A tyrosine stands among the hydrophobic strand residues of this site on ester cyclase from Streptomyces albus, offering a binder both a ring and a hydroxyl group.

The target sequence is: MNDRRFSDLDESVQDELTYNDKVLTRQEYADMIAADIKAVPDLRFDAHLLLTDDDIVACRLWFDCTPTGTLFGQTPTGRRISFGEHVFYRFRAGRIAQVWSLIDRDAVATQLTG

The starting binder is a nanobody: QVQLVEYGGGSVQAGGYLRLSCVASGSLDNVLLMGWYRQAPGKERELVASINNDGITKYADSVKGRFTISRDNAKNTVYLQMNSLKPEDTAVYYCAALKFGYFLRYYWGQGTQVTVSS

The predicted pose of the binder on its target:
Amino acid sequence: MNDRRFSDLDESVQDELTYNDKVLTRQEYADMIAADIKAVPDLRFDAHLLLTDDDIVACRLWFDCTPTGTLFGQTPTGRRISFGEHVFYRFRAGRIAQVWSLIDRDAVATQLTG
Amino acid sequence: QVQLVEYGGGSVQAGGYLRLSCVASGSLDNVLLMGWYRQAPGKERELVASINNDGITKYADSVKGRFTISRDNAKNTVYLQMNSLKPEDTAVYYCAALKFGYFLRYYWGQGTQVTVSS
């Protein structure tokens, strides 16, 4: 079972941030991630590629899970899936200020419906 | 959970040297980069030096040629050798670790004071 504690959130995320060009509060960002974790209790994160420049970190992330709840609009089927995410983080004073996230939603949909 | 403890801060005259160390413990999987930041009174915390898992280093322009970051993976320790110190290097120096868990986040040490007098 995943431990969903976010006790150090104010040390890690700005009061407000942008996520894909939309303004979120720190709590809205945490709630979004918590909902994803709840849908996929066996979720594992793996960074396949990491690049850094000043305040920016760019990652290719690889995920592997068996969803038990709705994930990215897709109903769980009991199937194990894997998919990628390309994400850019911009930090300000060591806390997340911006996130641009692109998740391979087609791979998720195909693996859950096929 | 990453725990970071800094050592080696203190007072030194301009032109002197200090060596900082940062010992990391706890869950160190997916730590992608470690480094040193500093914060002088009334200023924002700024990057001093970083080192990633491939050993690639980055330095602030203000410290290039004077400071060297290195690490010892067997001891989970990162070092900052500070040479030719100037009064403007006076700050609290923080060790930082960038770790990917459910999201990317920095972990910080408590900081160590470096004071450089004329």

All structures and binding outcomes here are predicted rather than measured. Each design changes residues of the current lead, the best binder so far, and the partners they touch belong to the target.

Design 1 makes F103I and L104Y in CDR3, where F103 rests against the target's helical L9 and I33, and L104 against V57, Y89 and F91. The predicted outcome, relative to the starting binder, is a large loss. No reliable pose emerges, so crowding by the larger tyrosine is only a guess.

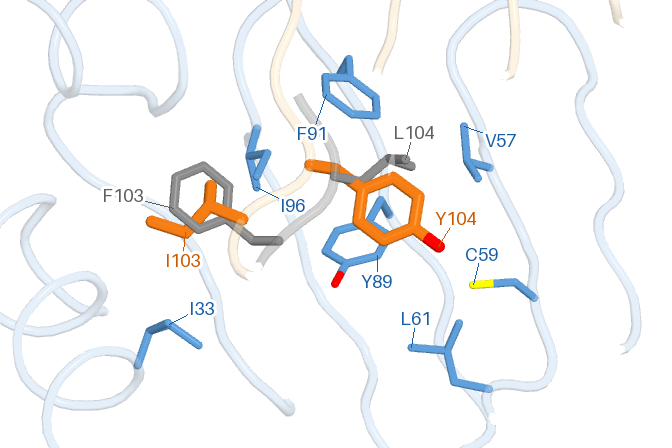
F103I and L104Y near target I33, V57, Y89 and F91, with old side chains gray, new ones orange and target residues blue. Each close-up shows one of several predicted models, with close polar atoms joined by dashes; some don't hold up in repeat predictions, and the text doesn't count them.

Design 2 pairs L33A in CDR1 with F100Y in CDR3. L33 grazes target T52, while F100 lies against F45 and L61. Carrying both, the binder is expected to bind much as before, and the lead stands. Y100 adds a hydrogen bond to target Y89, perhaps offset by one lost between binder K58 and target T52.

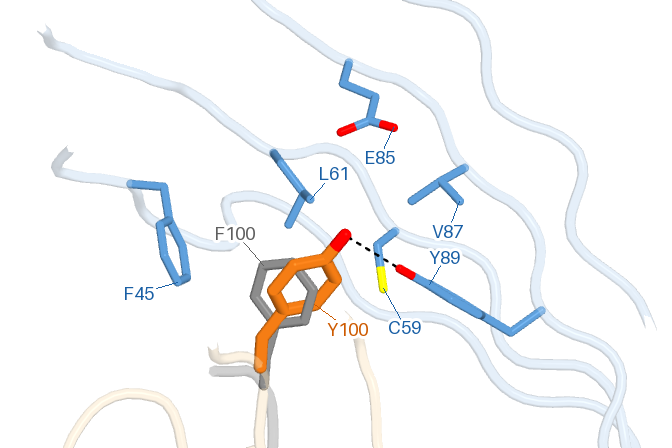
F100Y beside target F45, L61 and Y89.

Design 3 combines F100Y with K58N in CDR2, where the lysine hydrogen-bonds to the target's T52 backbone and forms a salt bridge with D53. The computed consequence is greatly strengthened binding, making this the current lead. N58 touches both residues and bonds to the D54 backbone, while Y100 keeps F45 and L61. Binder L33, E44 and L47 gain contacts, suggesting closer seating, though neither change is tested alone.

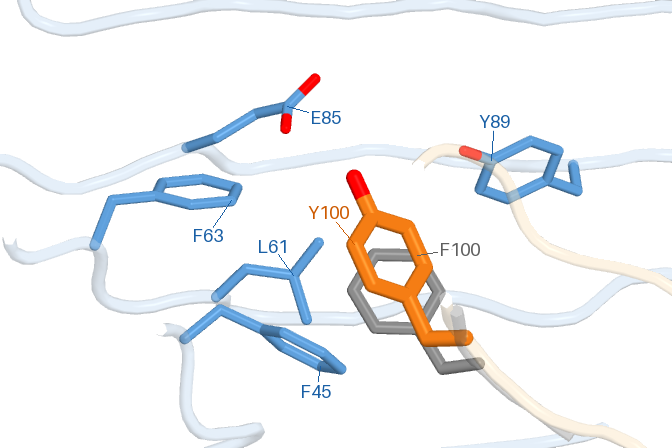
F100Y among target F45, L61, F63 and Y89.

Design 4 introduces F103Y and Y106F in CDR3. F103 touches target L9, Y29 and I33, and Y106 covers F91 and G94. The modelled effect on binding is detrimental. Y103 loses Y29, while F106 keeps both partners. The added hydroxyl may suit the hydrophobic helix faces poorly, or the deleted one may matter.

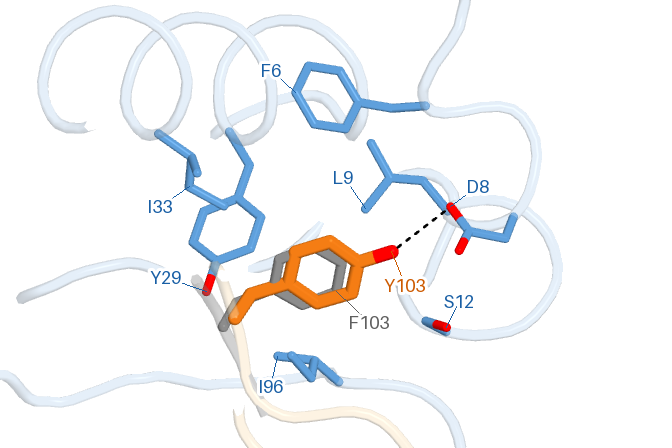
F103Y near target L9, Y29 and I33.

Design 5 makes L32F and N58R. L32, in CDR1, meets target A47 and L50, and N58 lies along T52 to D54. The variant behaves in prediction as a compromised binder. F32 keeps only L50, and R58 forms a salt bridge with D54 but gives up the backbone bond. Two bulkier side chains may disturb the fit more than a charge pair repays.

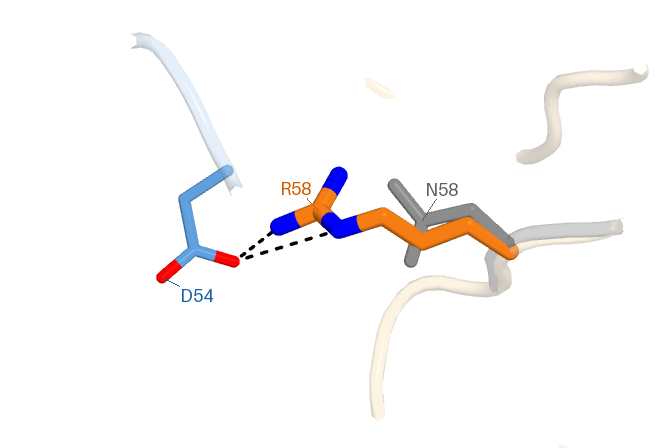
N58R beside target D54, with the old binder laid onto the new pose.

Design 6 joins R105T to Y106F. Binder R105 makes a salt bridge with target D8 and a hydrogen bond with S12, and Y106 covers F91 and G94. The pair brings a large loss in predicted affinity. F106 retains its contacts, but T105 only brushes S12, probably because a short, neutral side chain cannot replace arginine's hold on this helix.

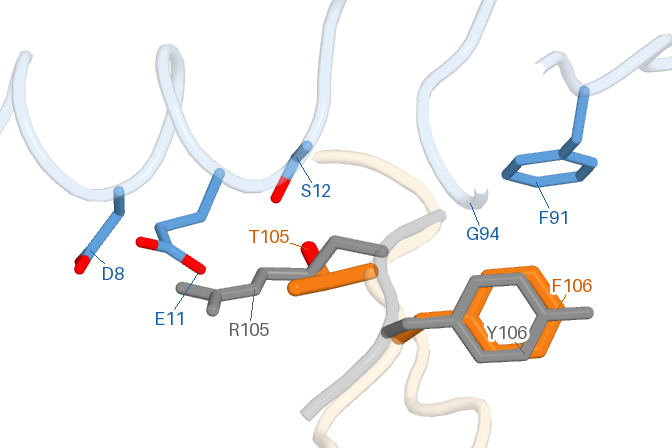
R105T and Y106F with target D8, S12, F91 and G94.

Design 7 tries Y102L and F103I, replacing rings that touch target R5 and I37, and L9, Y29 and I33, respectively. Against the current lead, the predicted outcome is a wash, and neither is kept. L102 retains only I37, and I103 only I33. These rings seem dispensable, although a new bond from binder Y100 to target Y89 may compensate.

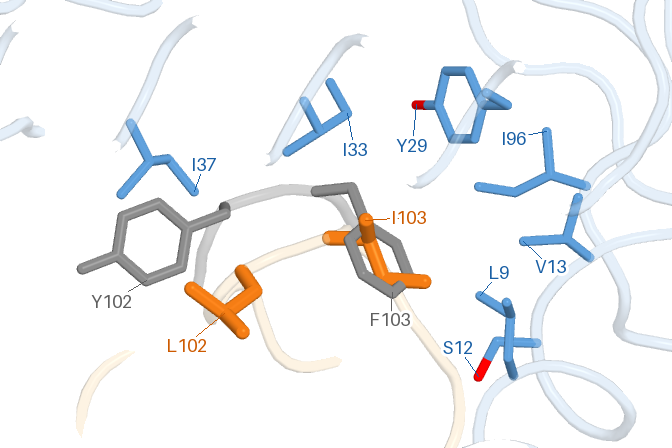
Y102L and F103I near target L9, Y29, I33 and I37.

Design 8 makes N58K and Y100L, where N58 meets target T52 to D54 and Y100 meets F45 and L61. So changed, the binder is expected to match the current lead, which stays. K58 merely grazes T52, whereas L100 adds D46 and A47. A loss at one position may cancel a gain at the other.

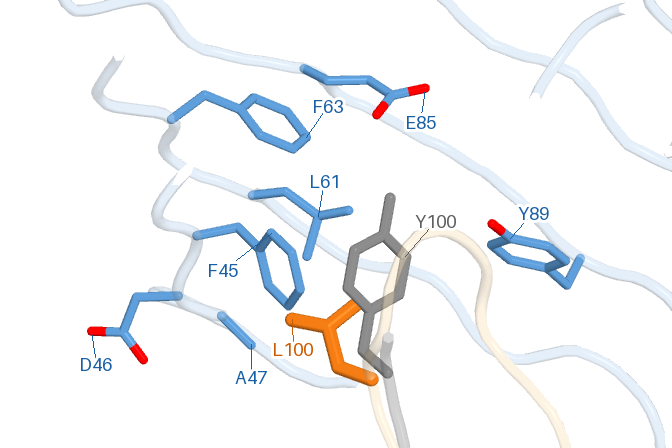
Y100L against target F45, D46, A47 and L61.

Design 9 brings N52T and I56S to CDR2. Binder N52 touches target L50, and I56 has no lasting partner. The computed consequence is strengthened binding, and both are carried forward. The new threonine still touches L50 and the serine remains unengaged, so local contacts do not explain the gain. Farther away, binder Y102 acquires a bond to the target's V40 backbone.

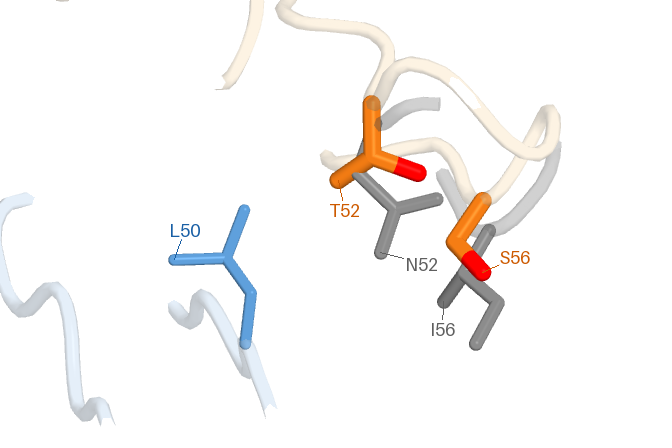
N52T and I56S with target L50.

Design 10 combines L32Y, Y100L and F103V. L32 touches target L50; Y100 meets F45, L61 and F63; and F103 spans L9, Y29, I33 and I96. The modelled effect is favorable, and this becomes the current lead. Y32 keeps L50 and hydrogen-bonds to D46 and the A47 backbone, L100 trades F63 for D46 and A47, and V103 retains just L9. A better fit along the strand plausibly outweighs the reduced helix contact, though the three changes cannot be separated.

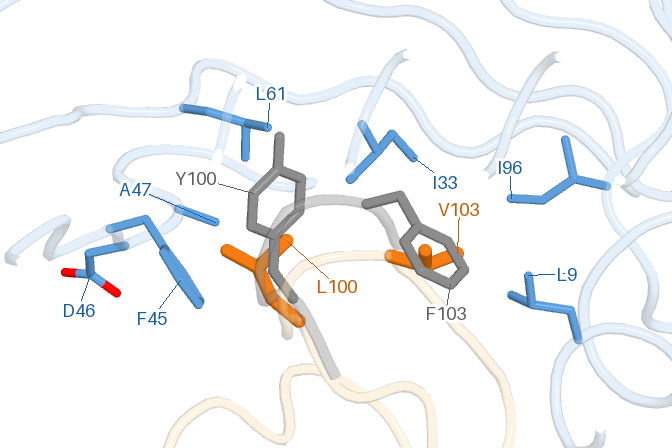
Y100L and F103V near target L9, F45, D46, A47 and L61.

Design 11 makes L104F, R105G and Y106R. The old residues engage target Y89, then D8 and S12, then F91 and G94. Predicted affinity falls sharply. F104 reaches more hydrophobic partners and the backbone of R106 bonds to S12, but glycine cannot supply the D8 salt bridge, a likely part of the cost.

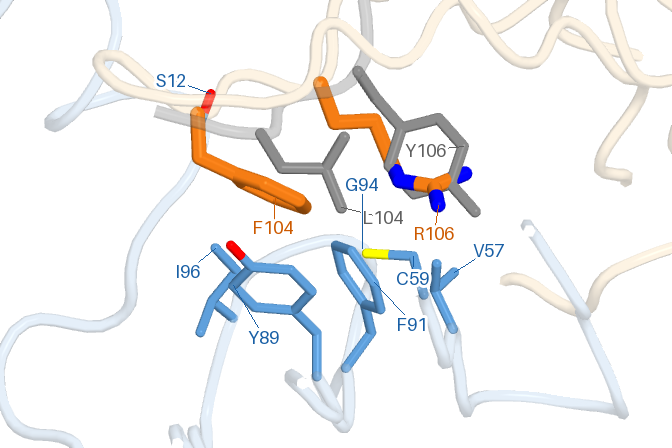
L104F and Y106R among target S12, Y89, F91 and I96.

Design 12 pairs N30G in CDR1 with Y59I in CDR2. N30 skims target F45 and D46, and Y59 has no stable contact. The predicted outcome is a draw, leaving the current lead in place. Neither replacement engages the target, as seems reasonable for peripheral positions.

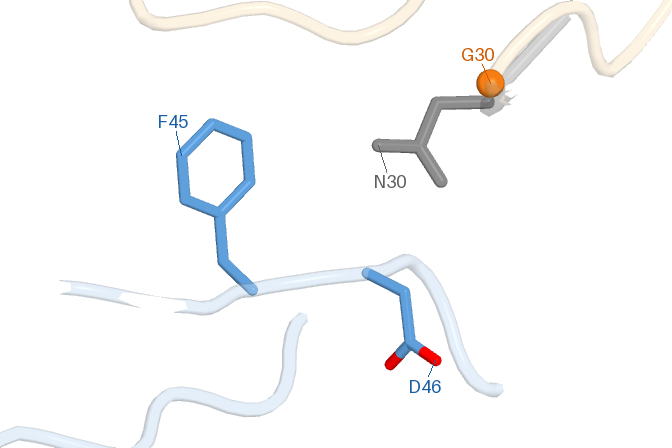
N30G near target F45 and D46.

Design 13 tries Y32R and L100F. Y32 engages target D46, A47 and L50, while L100 meets F45, D46, A47 and L61. Carrying these, the binder is expected to be weaker than the current lead. R32 forms a salt bridge with D46 but leaves L50, and F100 exchanges D46 for L50 and C59. Binder R105 loses its bond to S12, so the larger ring may displace CDR3.

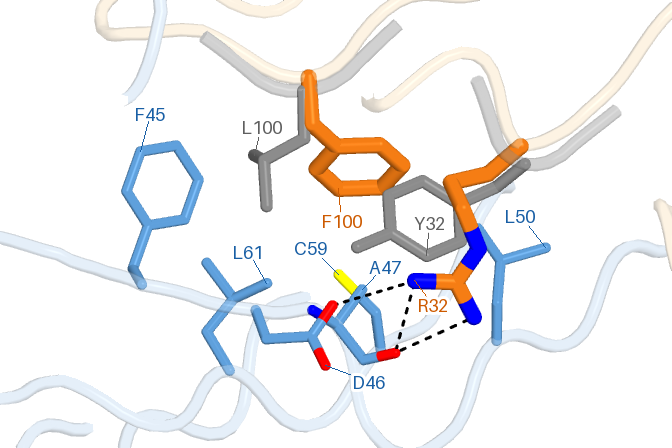
Y32R and L100F with target F45, D46, A47 and L50.

Design 14 makes V103L and R105I, where V103 touches target L9 and R105 holds D8 and S12. The computed consequence is greatly weakened binding. L103 moves to I33, and I105 lies against D8 without balancing its charge. Binder L100 also loses three partners, suggesting that the disturbance spreads along the loop.

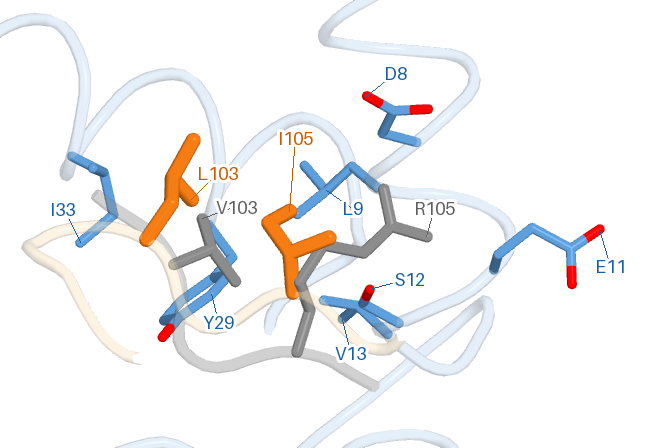
V103L and R105I near target D8, L9, S12 and I33.

Design 15 combines L100Y, G101D and R105G. L100 covers target F45 to A47 and L61, G101 skims F45, and R105 holds D8 and S12. The modelled effect is detrimental. Y100 bonds to Y89 but leaves D46 and A47, D101 only brushes R5, and the salt bridge disappears. The new hydrogen bond apparently cannot cover these losses.

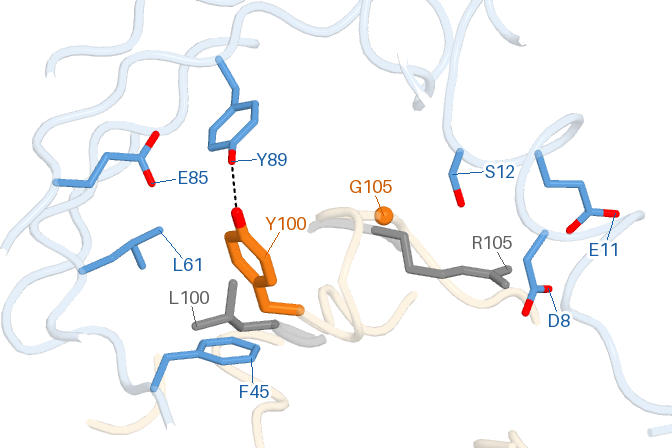
L100Y and R105G with target D8, S12, F45 and Y89.

Design 16 makes G101E and Y106K, where G101 skims target F45 and Y106 covers F91 and G94. The variant behaves in prediction as a poorer binder. E101 finds no firm partner, while K106 keeps F91 and bonds to S12 and the G94 backbone. Binder R105 loses its own S12 bond, so the new polar contacts may come at the expense of established ones.

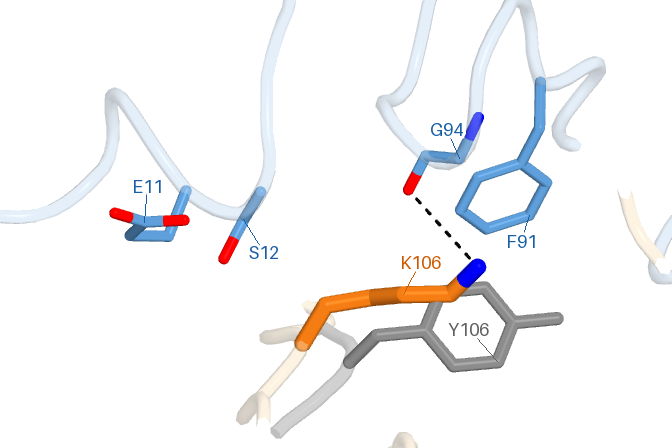
Y106K among target E11, S12, F91 and G94.

The best overall is design 10, which carries L32Y, N52T, I56S, K58N, F100L and F103V and is predicted to bind far better than the start, with a confidently modelled interface.

Its sequence is: QVQLVEYGGGSVQAGGYLRLSCVASGSLDNVYLMGWYRQAPGKERELVASITNDGSTNYADSVKGRFTISRDNAKNTVYLQMNSLKPEDTAVYYCAALKLGYVLRYYWGQGTQVTVSS

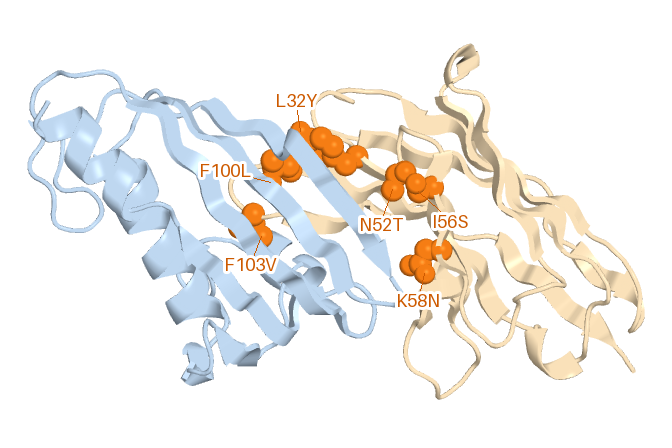
The final complex, with the target pale blue, the binder pale orange and side chains that differ from the start as orange spheres.

Because the changes always come in groups, preferences at single positions are inferences. The predictions favor arginine at binder position 105, reaching target D8 and S12, and tyrosine at 106, over F91 and G94; every design replacing either fares worse. They also favor leucines at 100 and 104 against the hydrophobic strands, tyrosine at 32 to bond with target D46 and A47, and asparagine at 58 for the D54 backbone. Threonine at binder position 52 and serine at 56 help as a pair, while 102 and 103 can accept smaller hydrophobic side chains. The predictions argue against aromatic rings at 104, and against arginine at 32 or 58, even where it gains a salt bridge.